# A nanobody against a fission yeast kinase

Our target was the putative uridine kinase C227.14 of Schizosaccharomyces pombe: MALQVDAPDVSSYDELYNRAVELLKHQQRVLIGLAGGPGSGKSTLCAILAKAWNERFGSEIVKIIPMDGFHYSLEELDRFDNPEKARALRGAEWTFDADLFYSLVRLMKKITDRELYAPSFDHAIGDPVVDDICVEPKNRILIFEGNYLLLNKPPWSDACKLYDIKAYLPVEHSVARARVAHRHLVSGLCATEEEAIERTDRNDMINLTFVEKNMVTPDIVLQQLRLKTVKTSSL

Our starting binder was this nanobody: EVQLVESGGGLVQPGGSLTLSCAASGFTFRYMYLAWYRQAPGKKRELVAIITWNGRTQYMDSVKGRFTISRDNAKNSVYLQMNSLRAEDTAVYYCAALPRPSDYDTWGQGTLVTVSS

The two are predicted to dock like this:
């Protein structure tokens, strides 16, 4: 409990910040592609970074665009050749609208003087919400975060050419497996721990391995953030 | 091979209306924002209206309430309905796909709108 984990764990985050700020001296908008497999904690990390960086700047300079909004809708999946398989394997690379994602990355790189919109994903609805994320000119740092952002497969790989910084958050497989299985249970996707583990092994862990085997080289490899609860502050 | 062709311009009186059309060949609009720009003599080209791939619109302040942008992806076309035209709307109007296709980096001829009594 007395371990000083916070200080040594943040050097890669400072590197990411410093590179982004340096680029802002020369360009209106900086795009960060932040990849991590299922269970990596990338969404939590991005939220923490965005909050910290926005506080340092005194404005909403950072906007997060999760890849989740680019899922094909359930209605779209029902039009696939095998809809039951498509629904069962939702989260696999081919269940995302990668062409829309690439088009929006291109837009946000080039159009910086207008509001632009991206979809989000509403977990209560279980589907994307069109135009739910508004990107404004003041949002000079965009963090795209998701499983497949660094995938070496078109159009994902074409989007990689547009990120100013490619960042990757690795996760140990046993940790990822436990986190994802727990999330499936808590969210109600799976009724039992056994069901949650089986689904994780047959879907999410396959997707994690696919990413690890098929990604472009990142510019920065991020360290896992060890988050302490507020109660640990007594130590 | 990649073309955007504007049409529908002309001479109108103040308070009049025109509908501009733009058709694409050599590429499709599906995942693109579409826009109308205009350029008066001696001035920089300015964005007039933009429509997203799913139909959300934005307008420059001076045309809000008077101009309406629309799109028809099946016809690969974008339109600008211009009502209550004013002398300051006189310009050559250009359409654009945003971002531009990789093999399209020049403007077309545009279509001239002249608002004069």

The site we will look at combined a helical stretch of the target, including L100, R106, L107 and K110, with a strand at L116 and Y117 and loops bearing D97, R114 and D131. Numbering is sequential along each chain, with no antibody scheme. All structures and outcomes were computed, and none was measured. Each trial modified the best design so far, which I'll call the baseline.

## CDR1 and CDR2

The first trial combined M32H in CDR1 with R56L in CDR2. The starting nanobody could not be placed reliably on the target, so neither old residue had assignable contacts. After these substitutions, the binder showed a loss in predicted affinity. Its placement remained uncertain, leaving no structural explanation.

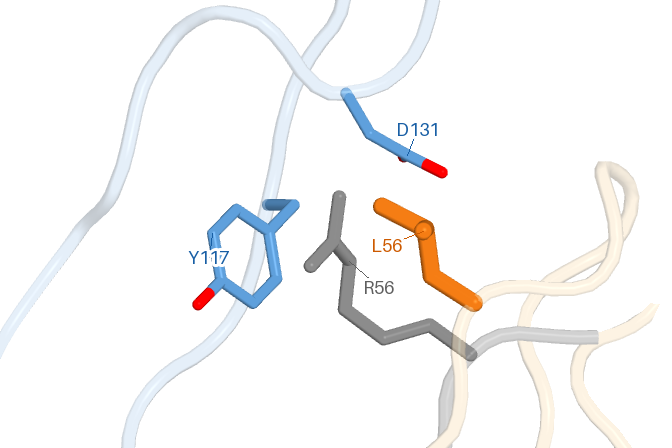
R56L near target Y117 and D131, with the old side chain gray, the new one orange and target residues blue. Here and below, any dashes link polar atoms that lie close in one sampled model; only those that persist from model to model count as bonds in the text.

Next came R56I alone, again with no known partners for the arginine. Here was a binder predicted to underperform the baseline. It too lacked a dependable placement, and the starting sequence stayed.

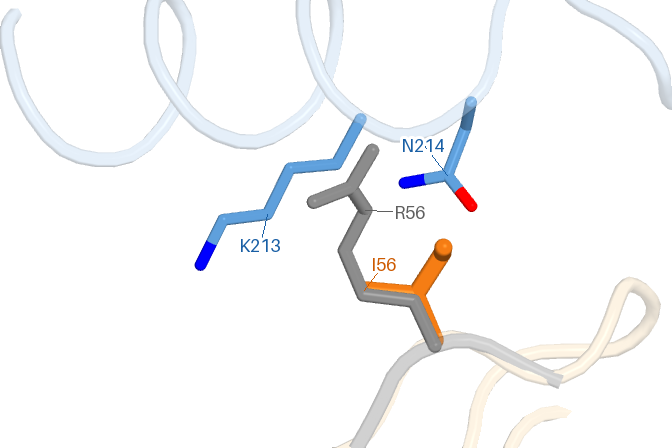
R56I with target K213 and N214, the old binder overlaid on the new pose.

The third trial made Y31H, I50L and R56K in that same unplaced nanobody. The predicted binding outlook was positive, and this became the baseline. Now we had an interface to read. Binder H31 hydrogen-bonded to target D97 and rested against L100, binder L50 grazed target R114, and binder K56 lay against target Y117 and D131. Lysine's flexible stem and charged tip may suit that aromatic and acidic pair, but the three substitutions shared the credit.

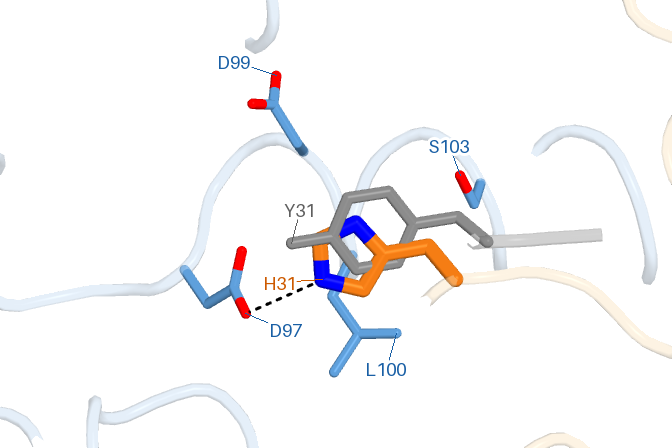
Y31H with target D97, D99, L100 and S103.

Then M32E replaced a methionine that had no consistent partner on the target. It left the nanobody an about equally good binder in the prediction, and was not kept. The glutamate found no partner either. Nearby, binder R30 gained a salt bridge to target D97, while binder H31 left target D97 and L100 for V130. Such gains and losses may have cancelled.

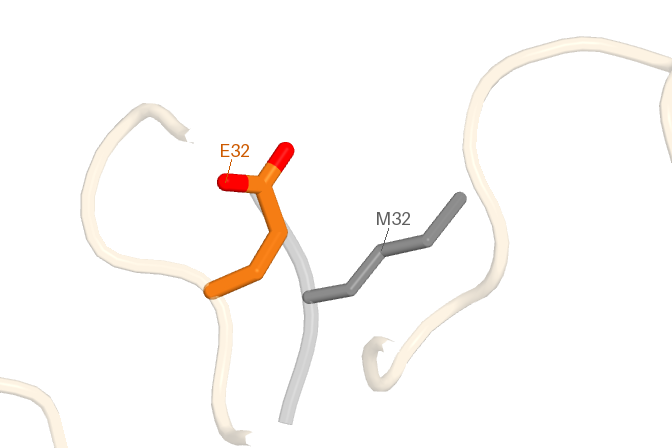
M32E, with no target residue close enough to draw.

The fifth trial changed CDR2 through L50I, W53K and K56R. The old residues had touched target R114 lightly, L100, and the Y117 and D131 pair, respectively. Engineered into the baseline, these substitutions greatly loosened predicted binding, and no reliable placement survived. Putting a charge where tryptophan had covered a leucine was plausibly costly, though the two reversions could also have been responsible.

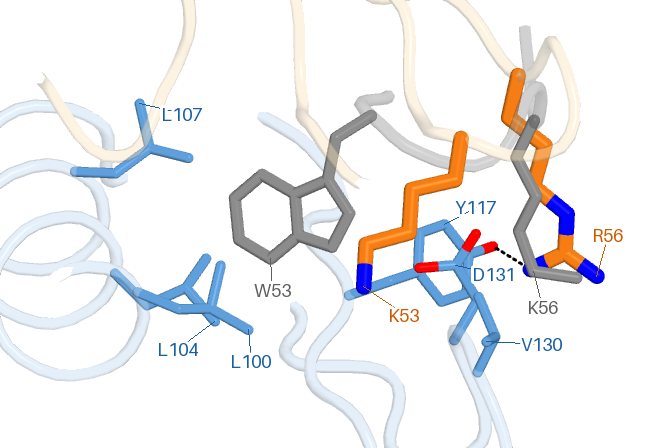
W53K and K56R with target L100, L104, L107, Y117, V130 and D131.

L50I and K56R then appeared with L98M, at a CDR3 leucine that had leaned on target I111. Carrying these, the binder was expected to attach far less firmly, and again its position was unresolved. The shared reversions suggested that binder L50, K56 or both mattered, although neither trial isolated them.

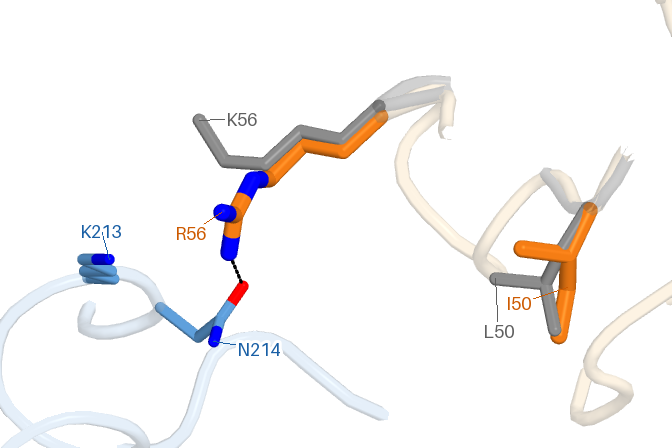
K56R and L50I with target K213 and N214, the old binder overlaid on the new pose.

The seventh trial made M32H alone, at the methionine without a steady contact. After this substitution, the binder showed a large gain in predicted affinity and became the baseline. The histidine only brushed target S103. Around it, binder R30 formed a salt bridge with target D97, binder H31 exchanged its D97 hydrogen bond for packing against target D99, and binder P99 met target L107. The benefit was probably indirect, through better seating of the loops. Remember that M32H had also appeared in the first trial, so its surroundings seemed to matter.

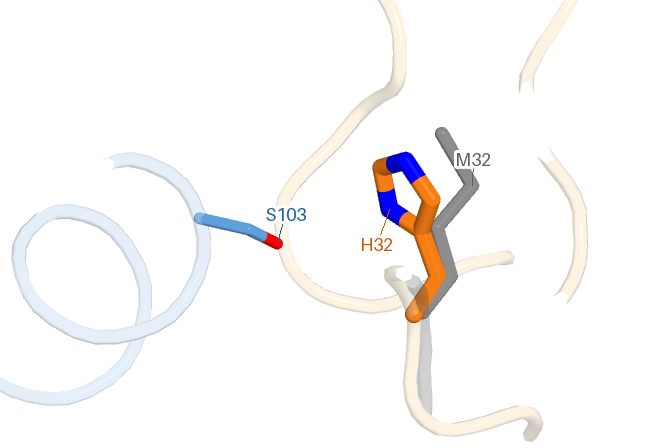
M32H beside target S103.

## The loops along the target helix

K56V and P101W came next. The lysine had lain against target Y117 and D131, while the CDR3 proline had no lasting contact. This binder was predicted to fall far short of the baseline, and could not be placed with confidence. Valine may have lacked lysine's reach, or losing proline may have reshaped CDR3.

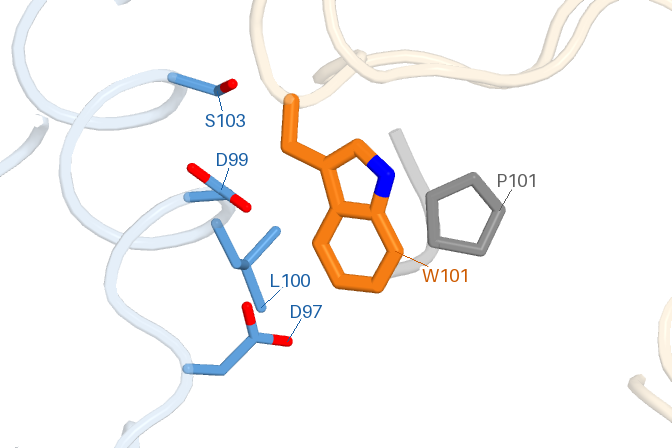
P101W with target D97, D99, L100 and S103, the old binder overlaid on the new pose.

The ninth trial combined H31R, W53Q and Q58N. On the target, the histidine had touched D99, L100 and S103, the tryptophan had covered L100 and L104, and the glutamine had hydrogen-bonded to the E115 backbone. The computed binding outlook was negative. Binder N58 kept that backbone bond, but binder R31 took over the salt bridge from R30 to target D97, and binder Q53 scarcely reached target L100. The likely cost was lost hydrophobic packing, with a salt bridge merely changing hands.

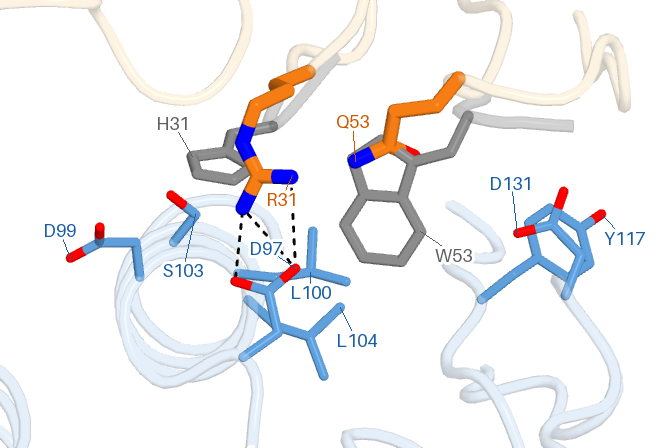
H31R and W53Q with target D97, D99, L100, S103, L104, Y117 and D131.

S102E replaced a CDR3 serine with no regular target contact. It left predicted binding about as good as before, and was not carried forward. The glutamate formed a salt bridge with target R106 and both packed against and hydrogen-bonded to target Y102. Perhaps those contacts only repaid the cost of taking water away from a charged group.

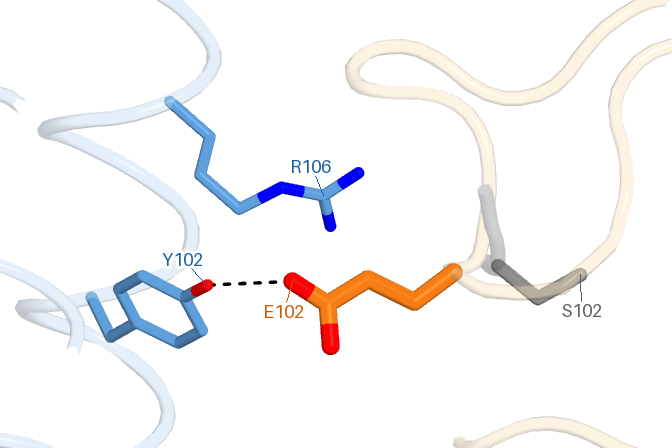
S102E with target Y102 and R106.

Then came N54G, R100E and S102G. The asparagine had rested on target V130, the arginine had made a backbone hydrogen bond to target R106, and the serine had been free. Built into the baseline, the substitutions tightened predicted binding, and all three were kept. Binder E100 retained the backbone bond and added salt bridges to target R106 and K110. Binder G54 and G102 made backbone hydrogen bonds to target D131 and R106, respectively. Binder D105 also paired with target K110, and binder W53 reached target P119. Reversing a charge beside a basic patch probably helped, and the glycines may have allowed a closer approach, but their contributions were not separated.

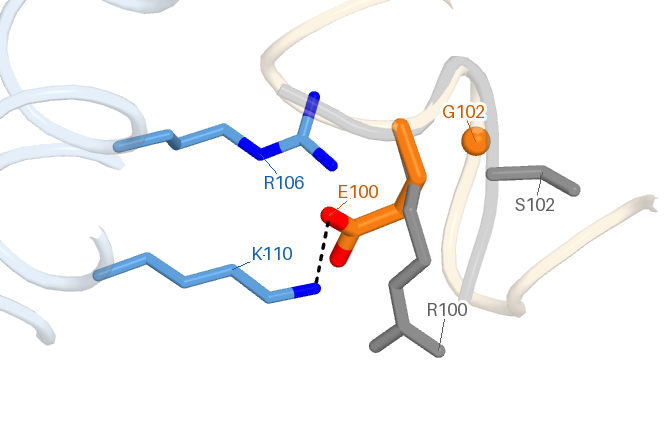
R100E and S102G with target R106 and K110.

## The target strand and its neighbouring loops

The twelfth trial made Y33W, L98M and P101N. The tyrosine had packed against target L107 and L116 and hydrogen-bonded to the Y117 backbone. The leucine had touched target I111, and the proline had skimmed target R106. Carrying these substitutions, the binder was predicted to attach much less firmly. Its W33 and M98 still packed against the target, but the tyrosine's hydrogen bond vanished, N101 had no stable partner, and E100 lost its backbone bond to target R106. Extra bulk apparently could not replace well-placed polar contacts.

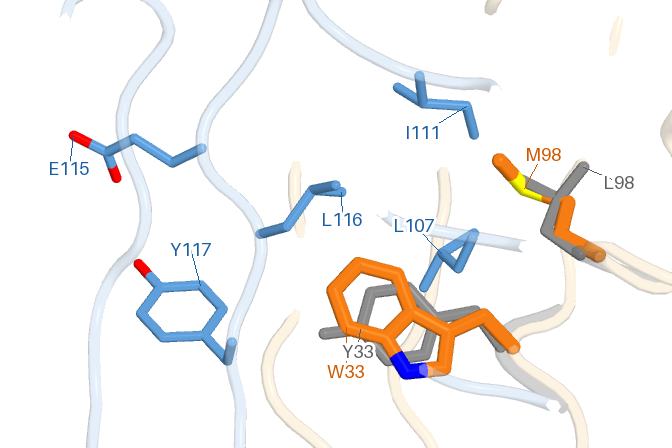
Y33W and L98M with target L107, I111, E115, L116 and Y117.

H31S, T52K and G55Y followed. The histidine had engaged target D99, L100 and S103, the threonine had hydrogen-bonded to target D131, and the glycine had just reached that aspartate. After these substitutions, the binder showed a large loss in predicted affinity and had no trustworthy placement. Larger side chains may have crowded the CDR2 turn, while serine may have given up the histidine's packing.

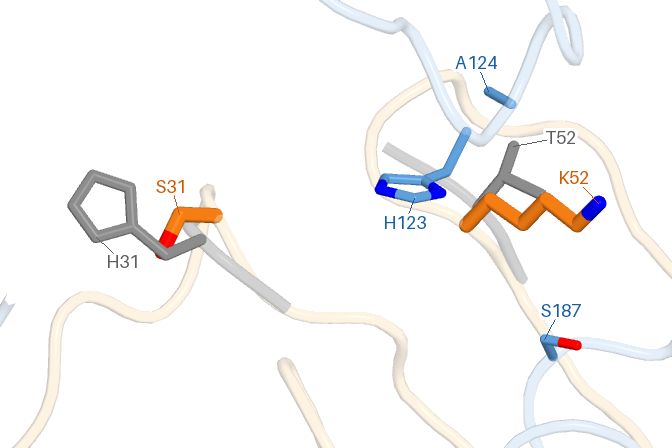
H31S and T52K with target H123, A124 and S187, the old binder overlaid on the new pose.

L50Q replaced the leucine that had grazed target R114. Here was a binder predicted roughly to match the baseline, which therefore stayed. The glutamine hydrogen-bonded to and packed against that arginine, but binder D105 lost its salt bridge to target K110, possibly an even trade.

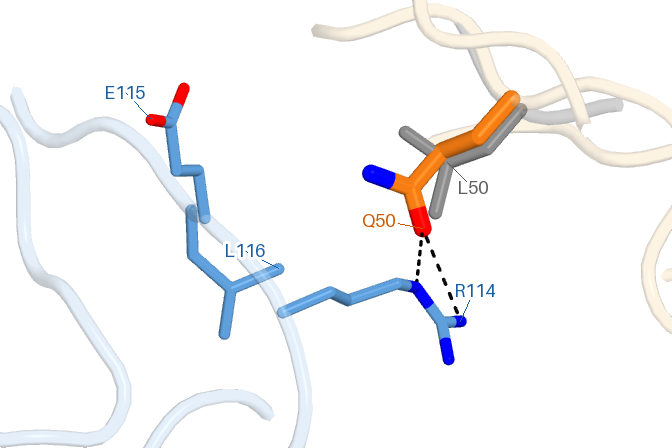
L50Q with target R114, E115 and L116.

## The whole interface

The best design came from the eleventh trial and was predicted to bind far better than the start. It carried Y31H, M32H, I50L, N54G, R56K, R100E and S102G, and its interface was modelled with confidence.

Its sequence was: EVQLVESGGGLVQPGGSLTLSCAASGFTFRHHYLAWYRQAPGKKRELVALITWGGKTQYMDSVKGRFTISRDNAKNSVYLQMNSLRAEDTAVYYCAALPEPGDYDTWGQGTLVTVSS

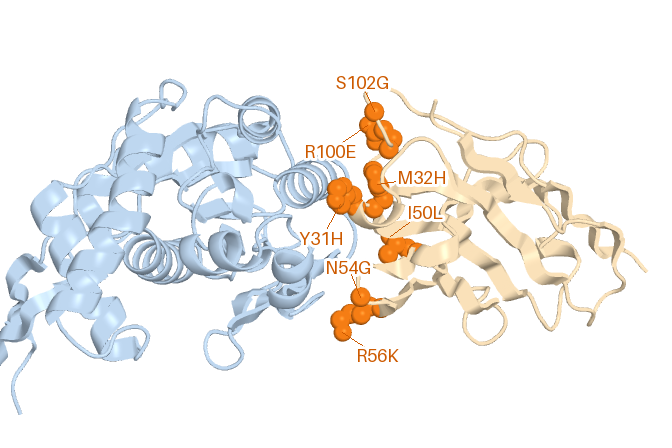
The final complex, with the target pale blue, the binder pale orange and side chains that differ from the start as orange spheres.

So what did this target want? At the centre, the predictions favored hydrophobic cover: binder W53 over target F70, L100, L104 and P119, binder L98 and P99 against target I111 and L107, and binder Y33 both packing and bonding to the strand. In CDR1, they favored R30 facing target D97, with histidines at 31 and 32. M32H was the only gain traced to a single substitution.

In CDR2, the predictions favored compact T52, G54 and G55 beside target D131, K56 along target Y117, and Q58 bonding to the backbone of target E115. Binder position 50 accepted leucine or glutamine. In CDR3, they favored acidic E100 and D105 facing the target's R106 and K110 patch, with glycine at 102.

They disfavored variants that made binder position 53 polar, replaced K56 or P101, or enlarged Y33 or the CDR2 turn. Those warnings came from combined substitutions, so treat each as a lead to test on its own.